# Side-chain swaps in a minibinder for MID1sc10

The target, MID1sc10: GSGSPLAQQIKNTLTFIGQANAAGRMDEVRTLQQNLHPLWAEYFQQTEGSGGSPLAQQIQYGHVLIHQARAAGRMDEVRRLSENTLQLMKEYFQQSD

The starting minibinder: MSEKEKEEKFKELKKKFSKLVKELQKAMEELEEGKNKKEVKKKMKKLLLEMIDVANEMIKVGPVNPDDKDYLYDVVYYIIFMAIELSIIEN

Co-folded model of the target and the binder:
Amino acid sequence: GSGSPLAQQIKNTLTFIGQANAAGRMDEVRTLQQNLHPLWAEYFQQTEGSGGSPLAQQIQYGHVLIHQARAAGRMDEVRRLSENTLQLMKEYFQQSD
Amino acid sequence: MSEKEKEEKFKELKKKFSKLVKELQKAMEELEEGKNKKEVKKKMKKLLLEMIDVANEMIKVGPVNPDDKDYLYDVVYYIIFMAIELSIIEN
């Protein structure tokens, strides 16, 4: 079905970030990122414990863990978690073929 | 790799990622039009896989300045979120 209003806001914000990034407008990128943070926090609360495949749940939790590690300044964990989550995503997309 | 070499390599990877974002956004527009839905979704998955490869190269290079570090986080967040949205689209 169609996404929730929150999911649509996040999608629009990410699209605007991508457009600003492609144009080299880094001040705009930073402003949009600040707007994105509370939307992600709310999105996580809505998806926590939600159904879906175990792999999809692991990817969603990976995103949350990356956000928390970044907020805590634990850059080595951000790196490790990003690598792990990206690998899970590759597996997820290969399974859907 | 020197810090200068890392910054130059990261600049190349940012250009490559930005191009992939533009291609993905175009594919999303095609999906909203409703034609060739199955083929468009396959193209989107392929683009996301290419984006993952670029992100992994960025991680391997290791960003040295704050702007590159923030860019890498945005890259990772973008890929994760778009993968989730693609899963929702396939309901």

The site lies almost entirely on the target's helices. Binder helix 1 rests on target G18 and A22, helix 2 follows the target from R79 to F93, and helix 3 reaches across target L14, W40, H63, R70 and M89. All structures and outcomes here are model predictions, not experimental findings. Each step makes one or more swaps in the running best binder and is judged against it.

1. I to D at position 52 ranks far worse, and the swap is dropped. The isoleucine, on helix 2, sits against target L86, M89 and K90. With aspartate there is no reliable model of the complex, plausibly because burying a charge on this largely greasy surface is costly.

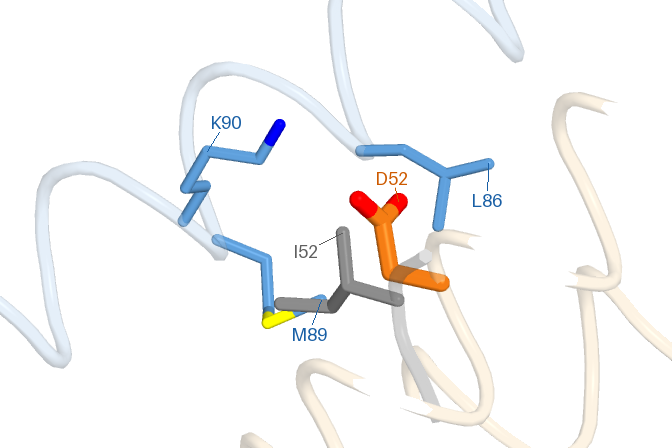
I to D at position 52, with the old side chain in gray, the new one in orange, and target L86, M89 and K90 in blue. Dashes in these pictures mark polar contacts in a single prediction; a bond that most other predictions lack is treated as absent in the text.

2. This step combines L to V at position 48, I to V at position 52 and K to S at position 60. The predicted effect is strongly negative, so the starting design stays. Binder L48 had touched target F93, while binder K60 had no consistent partner. The variant cannot be placed with confidence, though shortening neighboring hydrophobic side chains may loosen helix 2's fit.

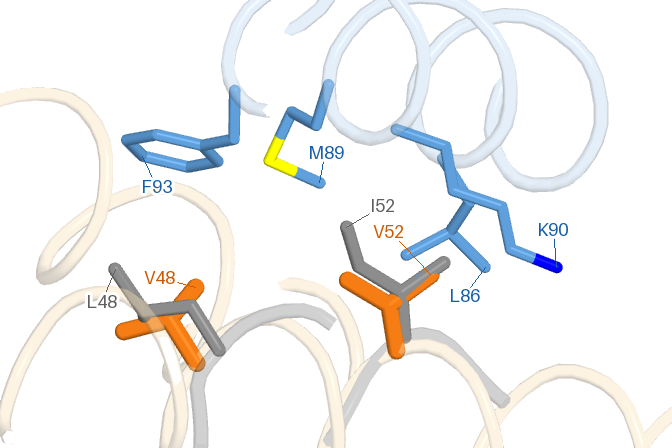
I to V at position 52 and L to V at position 48, beside target L86, M89, K90 and F93.

3. On its own, I to V at position 52 ranks lower and is discarded. The binding arrangement is again uncertain. Valine is only one carbon smaller, which suggests that the starting interface depends on isoleucine's full reach toward target L86, M89 and K90.

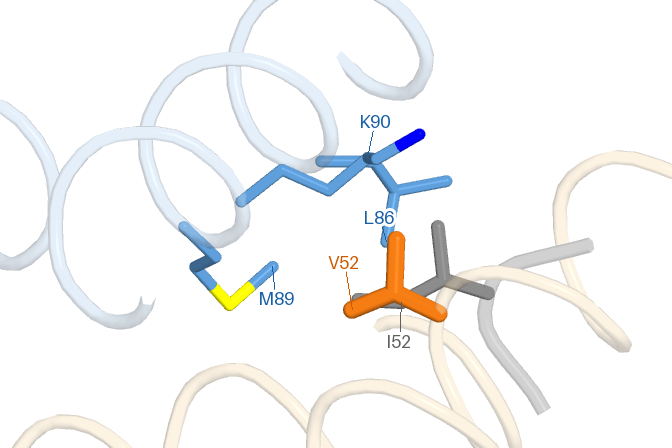
I to V at position 52, with target L86, M89 and K90.

4. Together, N to I at position 56, E to H at position 85 and I to M at position 88 rank better and enter the running best. Binder I56 settles onto target L86, which asparagine only grazed. On helix 3, H85 meets target K11 and L14 where glutamate had no lasting contact, and M88 lies against target W40 and Y43 where isoleucine skimmed the surface. Added nonpolar contact probably helps, but no single swap can take the credit.

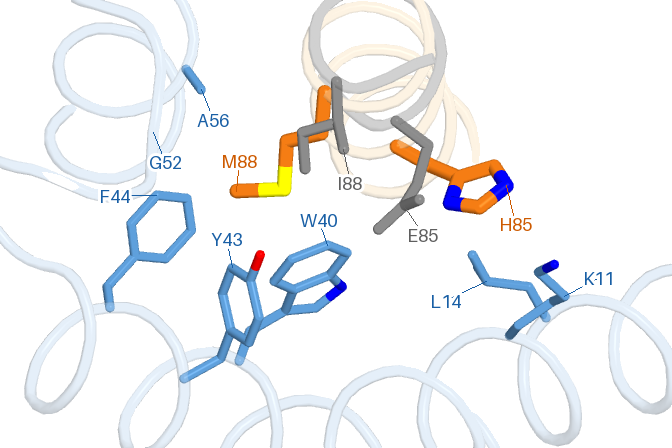
I to M at position 88 and E to H at position 85, near target K11, L14, W40 and Y43.

5. The combination of I to V at position 52, Y to E at position 73 and F to I at position 81 is expected to reduce affinity sharply and is not kept. Binder V52 falls short of target M89. Binder E73 forms a salt bridge with target R70 but gives up tyrosine's contact with target V78, while binder I81 gains target L14 and leaves target Q33 and W40. The losses in packing may add up.

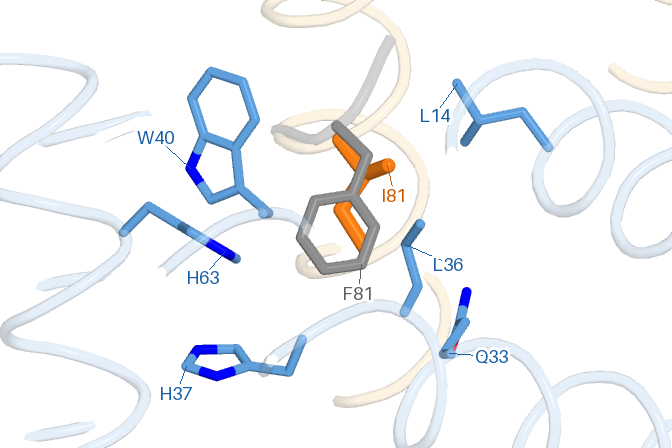
F to I at position 81, among target L14, Q33, L36, W40 and H63.

6. With V to A at position 76 and E to A at position 90, the design ranks worse and is set aside. Binder A76 no longer reaches target S82, and binder I80 slips off target T85. Binder E90 had only brushed the target, so the missing valine is the likelier cause, though the pair leaves that open.

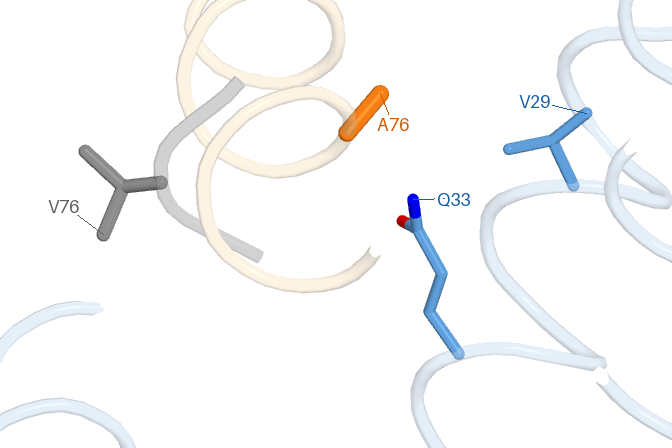
V to A at position 76, with the old binder laid onto the new pose and target V29 and Q33 drawn.

7. For D to E at position 74, the predicted effect is neutral, and aspartate stays. The longer acid keeps a backbone hydrogen bond to target Q33, trades target M26 for V29, and still touches target R30 without the former salt bridge. That bridge seems dispensable here.

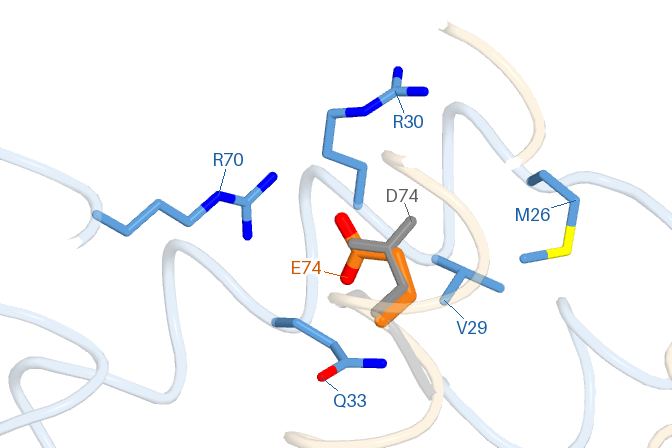
D to E at position 74, near target M26, V29, R30 and Q33.

8. Pairing V to L at position 76 with I to G at position 84 ranks lower, leaving the running best unchanged. Binder L76 adds target L86 to its contact with target S82. Binder I84 had nestled against target W40, F44 and I59, whereas glycine hardly reaches the tryptophan. Emptying that hydrophobic patch could explain the result, as could glycine's poor helix propensity or crowding by leucine.

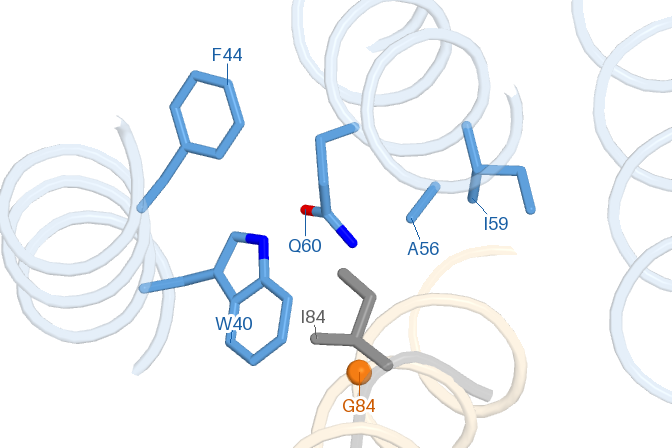
I to G at position 84, facing target W40, F44 and I59.

9. Y to F at position 78 is expected to enhance affinity and is carried forward. The ring, on helix 3, holds on to target I17 and G18 and adds target N21, while the backbone hydrogen bonds to target Q33. Binder Q25 also gains a hydrogen bond to the backbone of target Q19. Without its hydroxyl, the ring may sit more comfortably on this largely nonpolar surface.

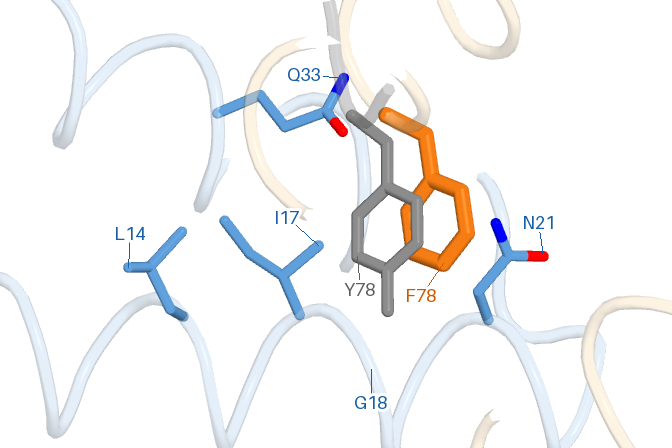
Y to F at position 78, with target I17, G18, N21 and Q33.

10. F to N at position 81 ranks higher and gives the new running best. Phenylalanine had lain among target L14, Q33, L36, H37 and H63, a mix of greasy and polar side chains. Asparagine stays against target L36 and makes a hydrogen bond to target W40. A compact amide seems to suit this partly polar pocket better than a bulky ring.

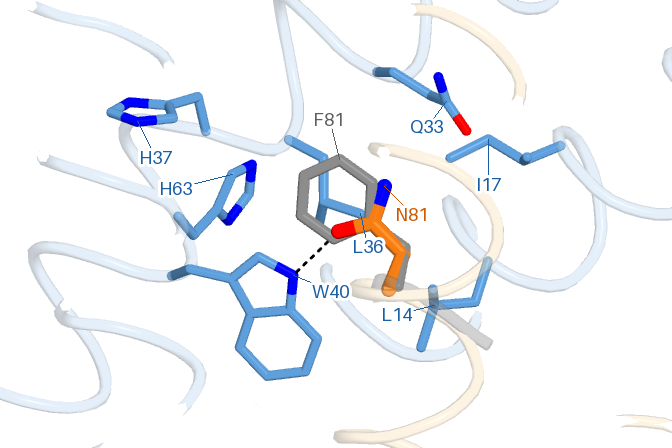
F to N at position 81, among target Q33, L36, H37, W40 and H63.

11. N to A at position 81 has a strongly negative predicted effect, so asparagine remains. Alanine cannot make the side-chain hydrogen bond to target W40 and only grazes target L14 and L36. Binder helix 1 loses contacts too. Asparagine's advantage therefore appears to involve its polar group and fit, beyond simply being small.

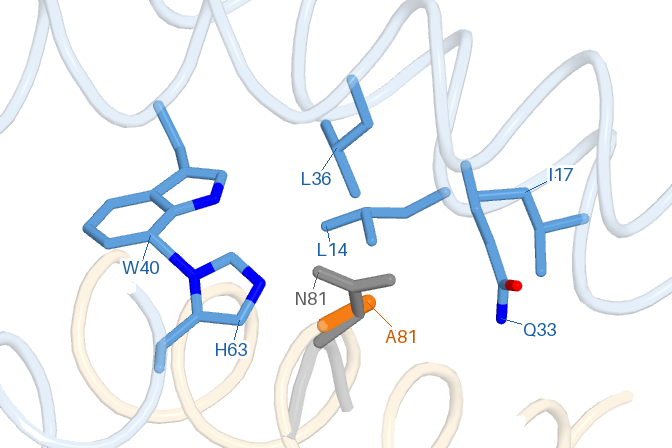
N to A at position 81, near target L14, L36 and W40.

12. V to S at position 21 ranks about the same and is not adopted. On helix 1, valine's contact with target N21 and A22 gives way to a hydrogen bond from serine to target N21, apparently an even trade.

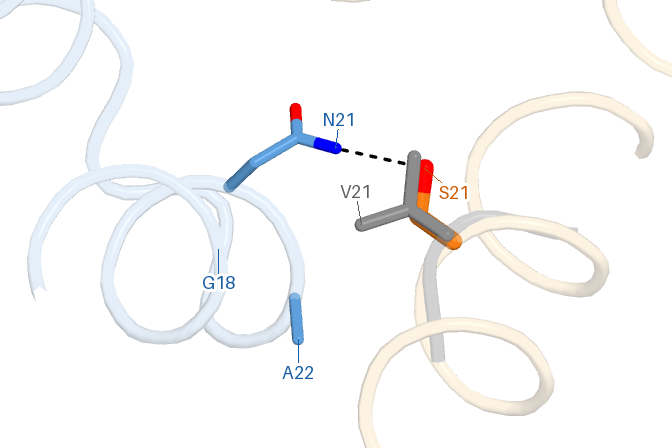
V to S at position 21, beside target G18, N21 and A22.

13. Q to I at position 25 is expected to leave affinity roughly unchanged, and glutamine stays. Isoleucine retains target G18 but loses target Q19 and A22, including the hydrogen bond to the target backbone. That bond may be worth little because water can replace it.

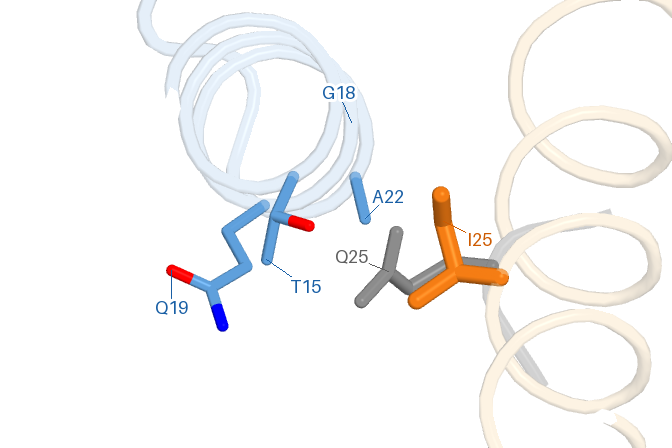
Q to I at position 25, with target G18, Q19 and A22.

14. This step brings K to R at position 45, L to F at position 48 and Y to N at position 77. It ranks far lower and is dropped. Binder R45 exchanges lysine's packing on target F93 and bond to the backbone of target S96 for a bond to the backbone of target F93 and a salt bridge with target D97. Binder F48 still meets target F93. Binder N77 hydrogen bonds to target H63 but lacks tyrosine's packing against target H63 and I66. The contacts do not single out a cause.

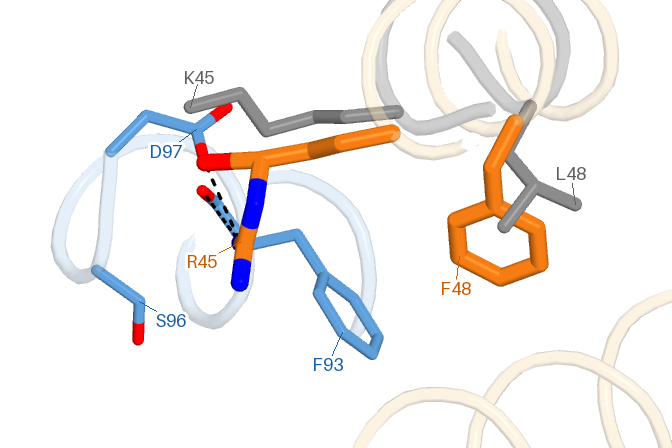
K to R at position 45 and L to F at position 48, near target F93, S96 and D97.

15. For Y to G at position 77 with I to L at position 84, the predicted effect is positive, and both join the running best. Glycine gives up target H63 and I66, while binder L84 keeps target W40, F44 and I59 but leaves target Q60. Binder D70 gains a salt bridge with target R30, and binder Y73 reaches target R79 and S82. Removing the ring may let helix 3 settle differently, although the benefit could also come from leucine.

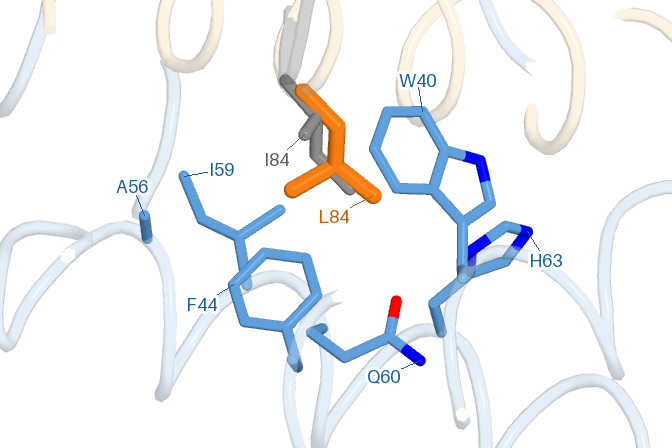
I to L at position 84, facing target W40, F44, I59 and Q60.

16. L to N at position 49 ranks level with the running best, which keeps its leucine. That side chain lies along target K90, F93 and Q94, whereas asparagine only skims the first two. This part of helix 2's packing seems to contribute little.

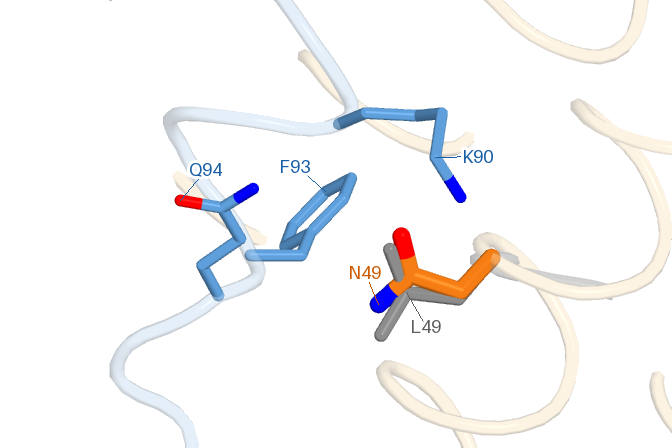
L to N at position 49, beside target K90, F93 and Q94.

17. K to E at position 69 plus S to N at position 87 has a neutral predicted effect, and neither is retained. Binder E69 reaches target M75 and forms a salt bridge with target R79, where lysine had no stable partner. Binder N87 sits more firmly on target A56. Meanwhile binder Y73 shifts from target M75 and V78 to target I66 and H67, so gains and losses may cancel.

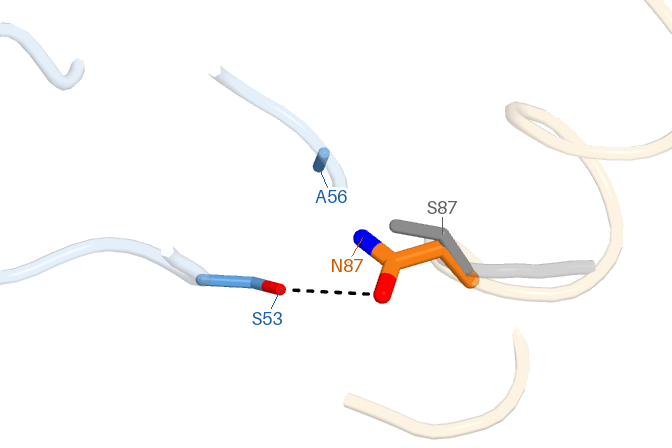
S to N at position 87, with target S53 and A56.

18. With F to Y at position 17, I to V at position 52 and E to M at position 90, the design ranks about the same, and the running best stands. Binder Y17 hydrogen bonds to target N21, which phenylalanine only brushed, and binder M90 remains at the fringe. Binder V52 again misses target M89. Either the accompanying swaps compensate, or the remodeled interface tolerates valine better than the starting one did.

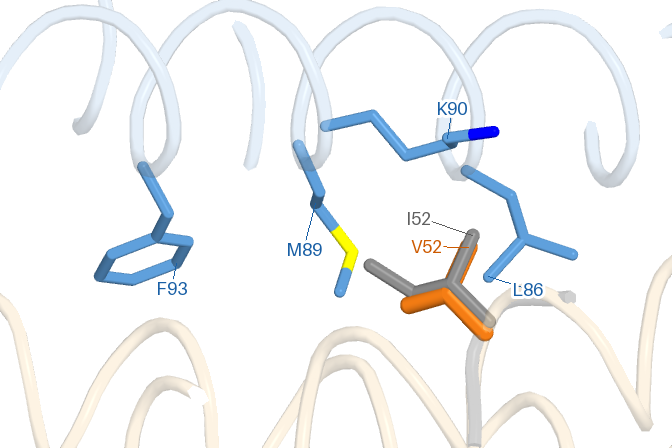
I to V at position 52, near target L86, M89, K90 and F93.

The overall best comes from step 15 and ranks far better than the start. It carries I56, G77, F78, N81, L84, H85 and M88, and its interface is predicted with confidence.

The final minibinder: MSEKEKEEKFKELKKKFSKLVKELQKAMEELEEGKNKKEVKKKMKKLLLEMIDVAIEMIKVGPVNPDDKDYLYDVVGFIINMALHLSMIEN

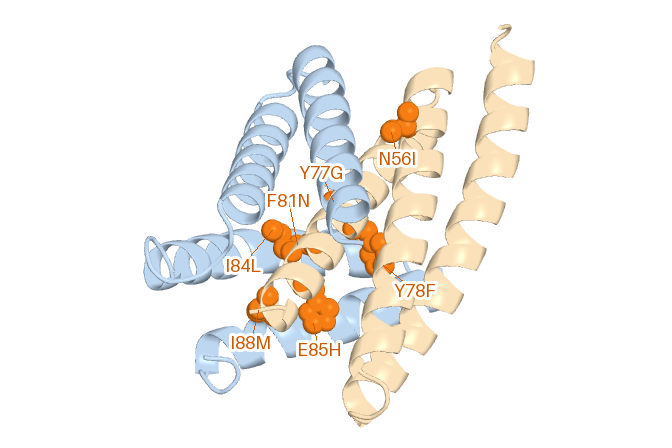
The final complex, with the target in pale blue, the binder in pale orange, and side chains that differ from the start as orange spheres.

On helix 2, the predictions favor a hydrophobic face against target L86, M89, K90 and F93. Isoleucine is the best supported choice at binder position 52, flanked by L48 and I56.

On helix 3, they favor phenylalanine at position 78 against target I17 and N21, and asparagine at position 81 to hydrogen bond with target W40, each supported by a single swap. Evidence from combined swaps points to leucine at 84 and methionine at 88 against the target's aromatic W40, Y43 and F44, along with tyrosine at 73, valine at 76, glycine at 77 and histidine at 85.

Binder positions 21, 25, 49 and 74 tolerate the alternatives tried, and an added salt bridge or hydrogen bond does not reliably raise the ranking. The clearest things to avoid are aspartate at 52 and alanine at 81. Valine at 52 is a risk that depends on context, and stripping back the side chains at 76 or 84 also looks unfavorable.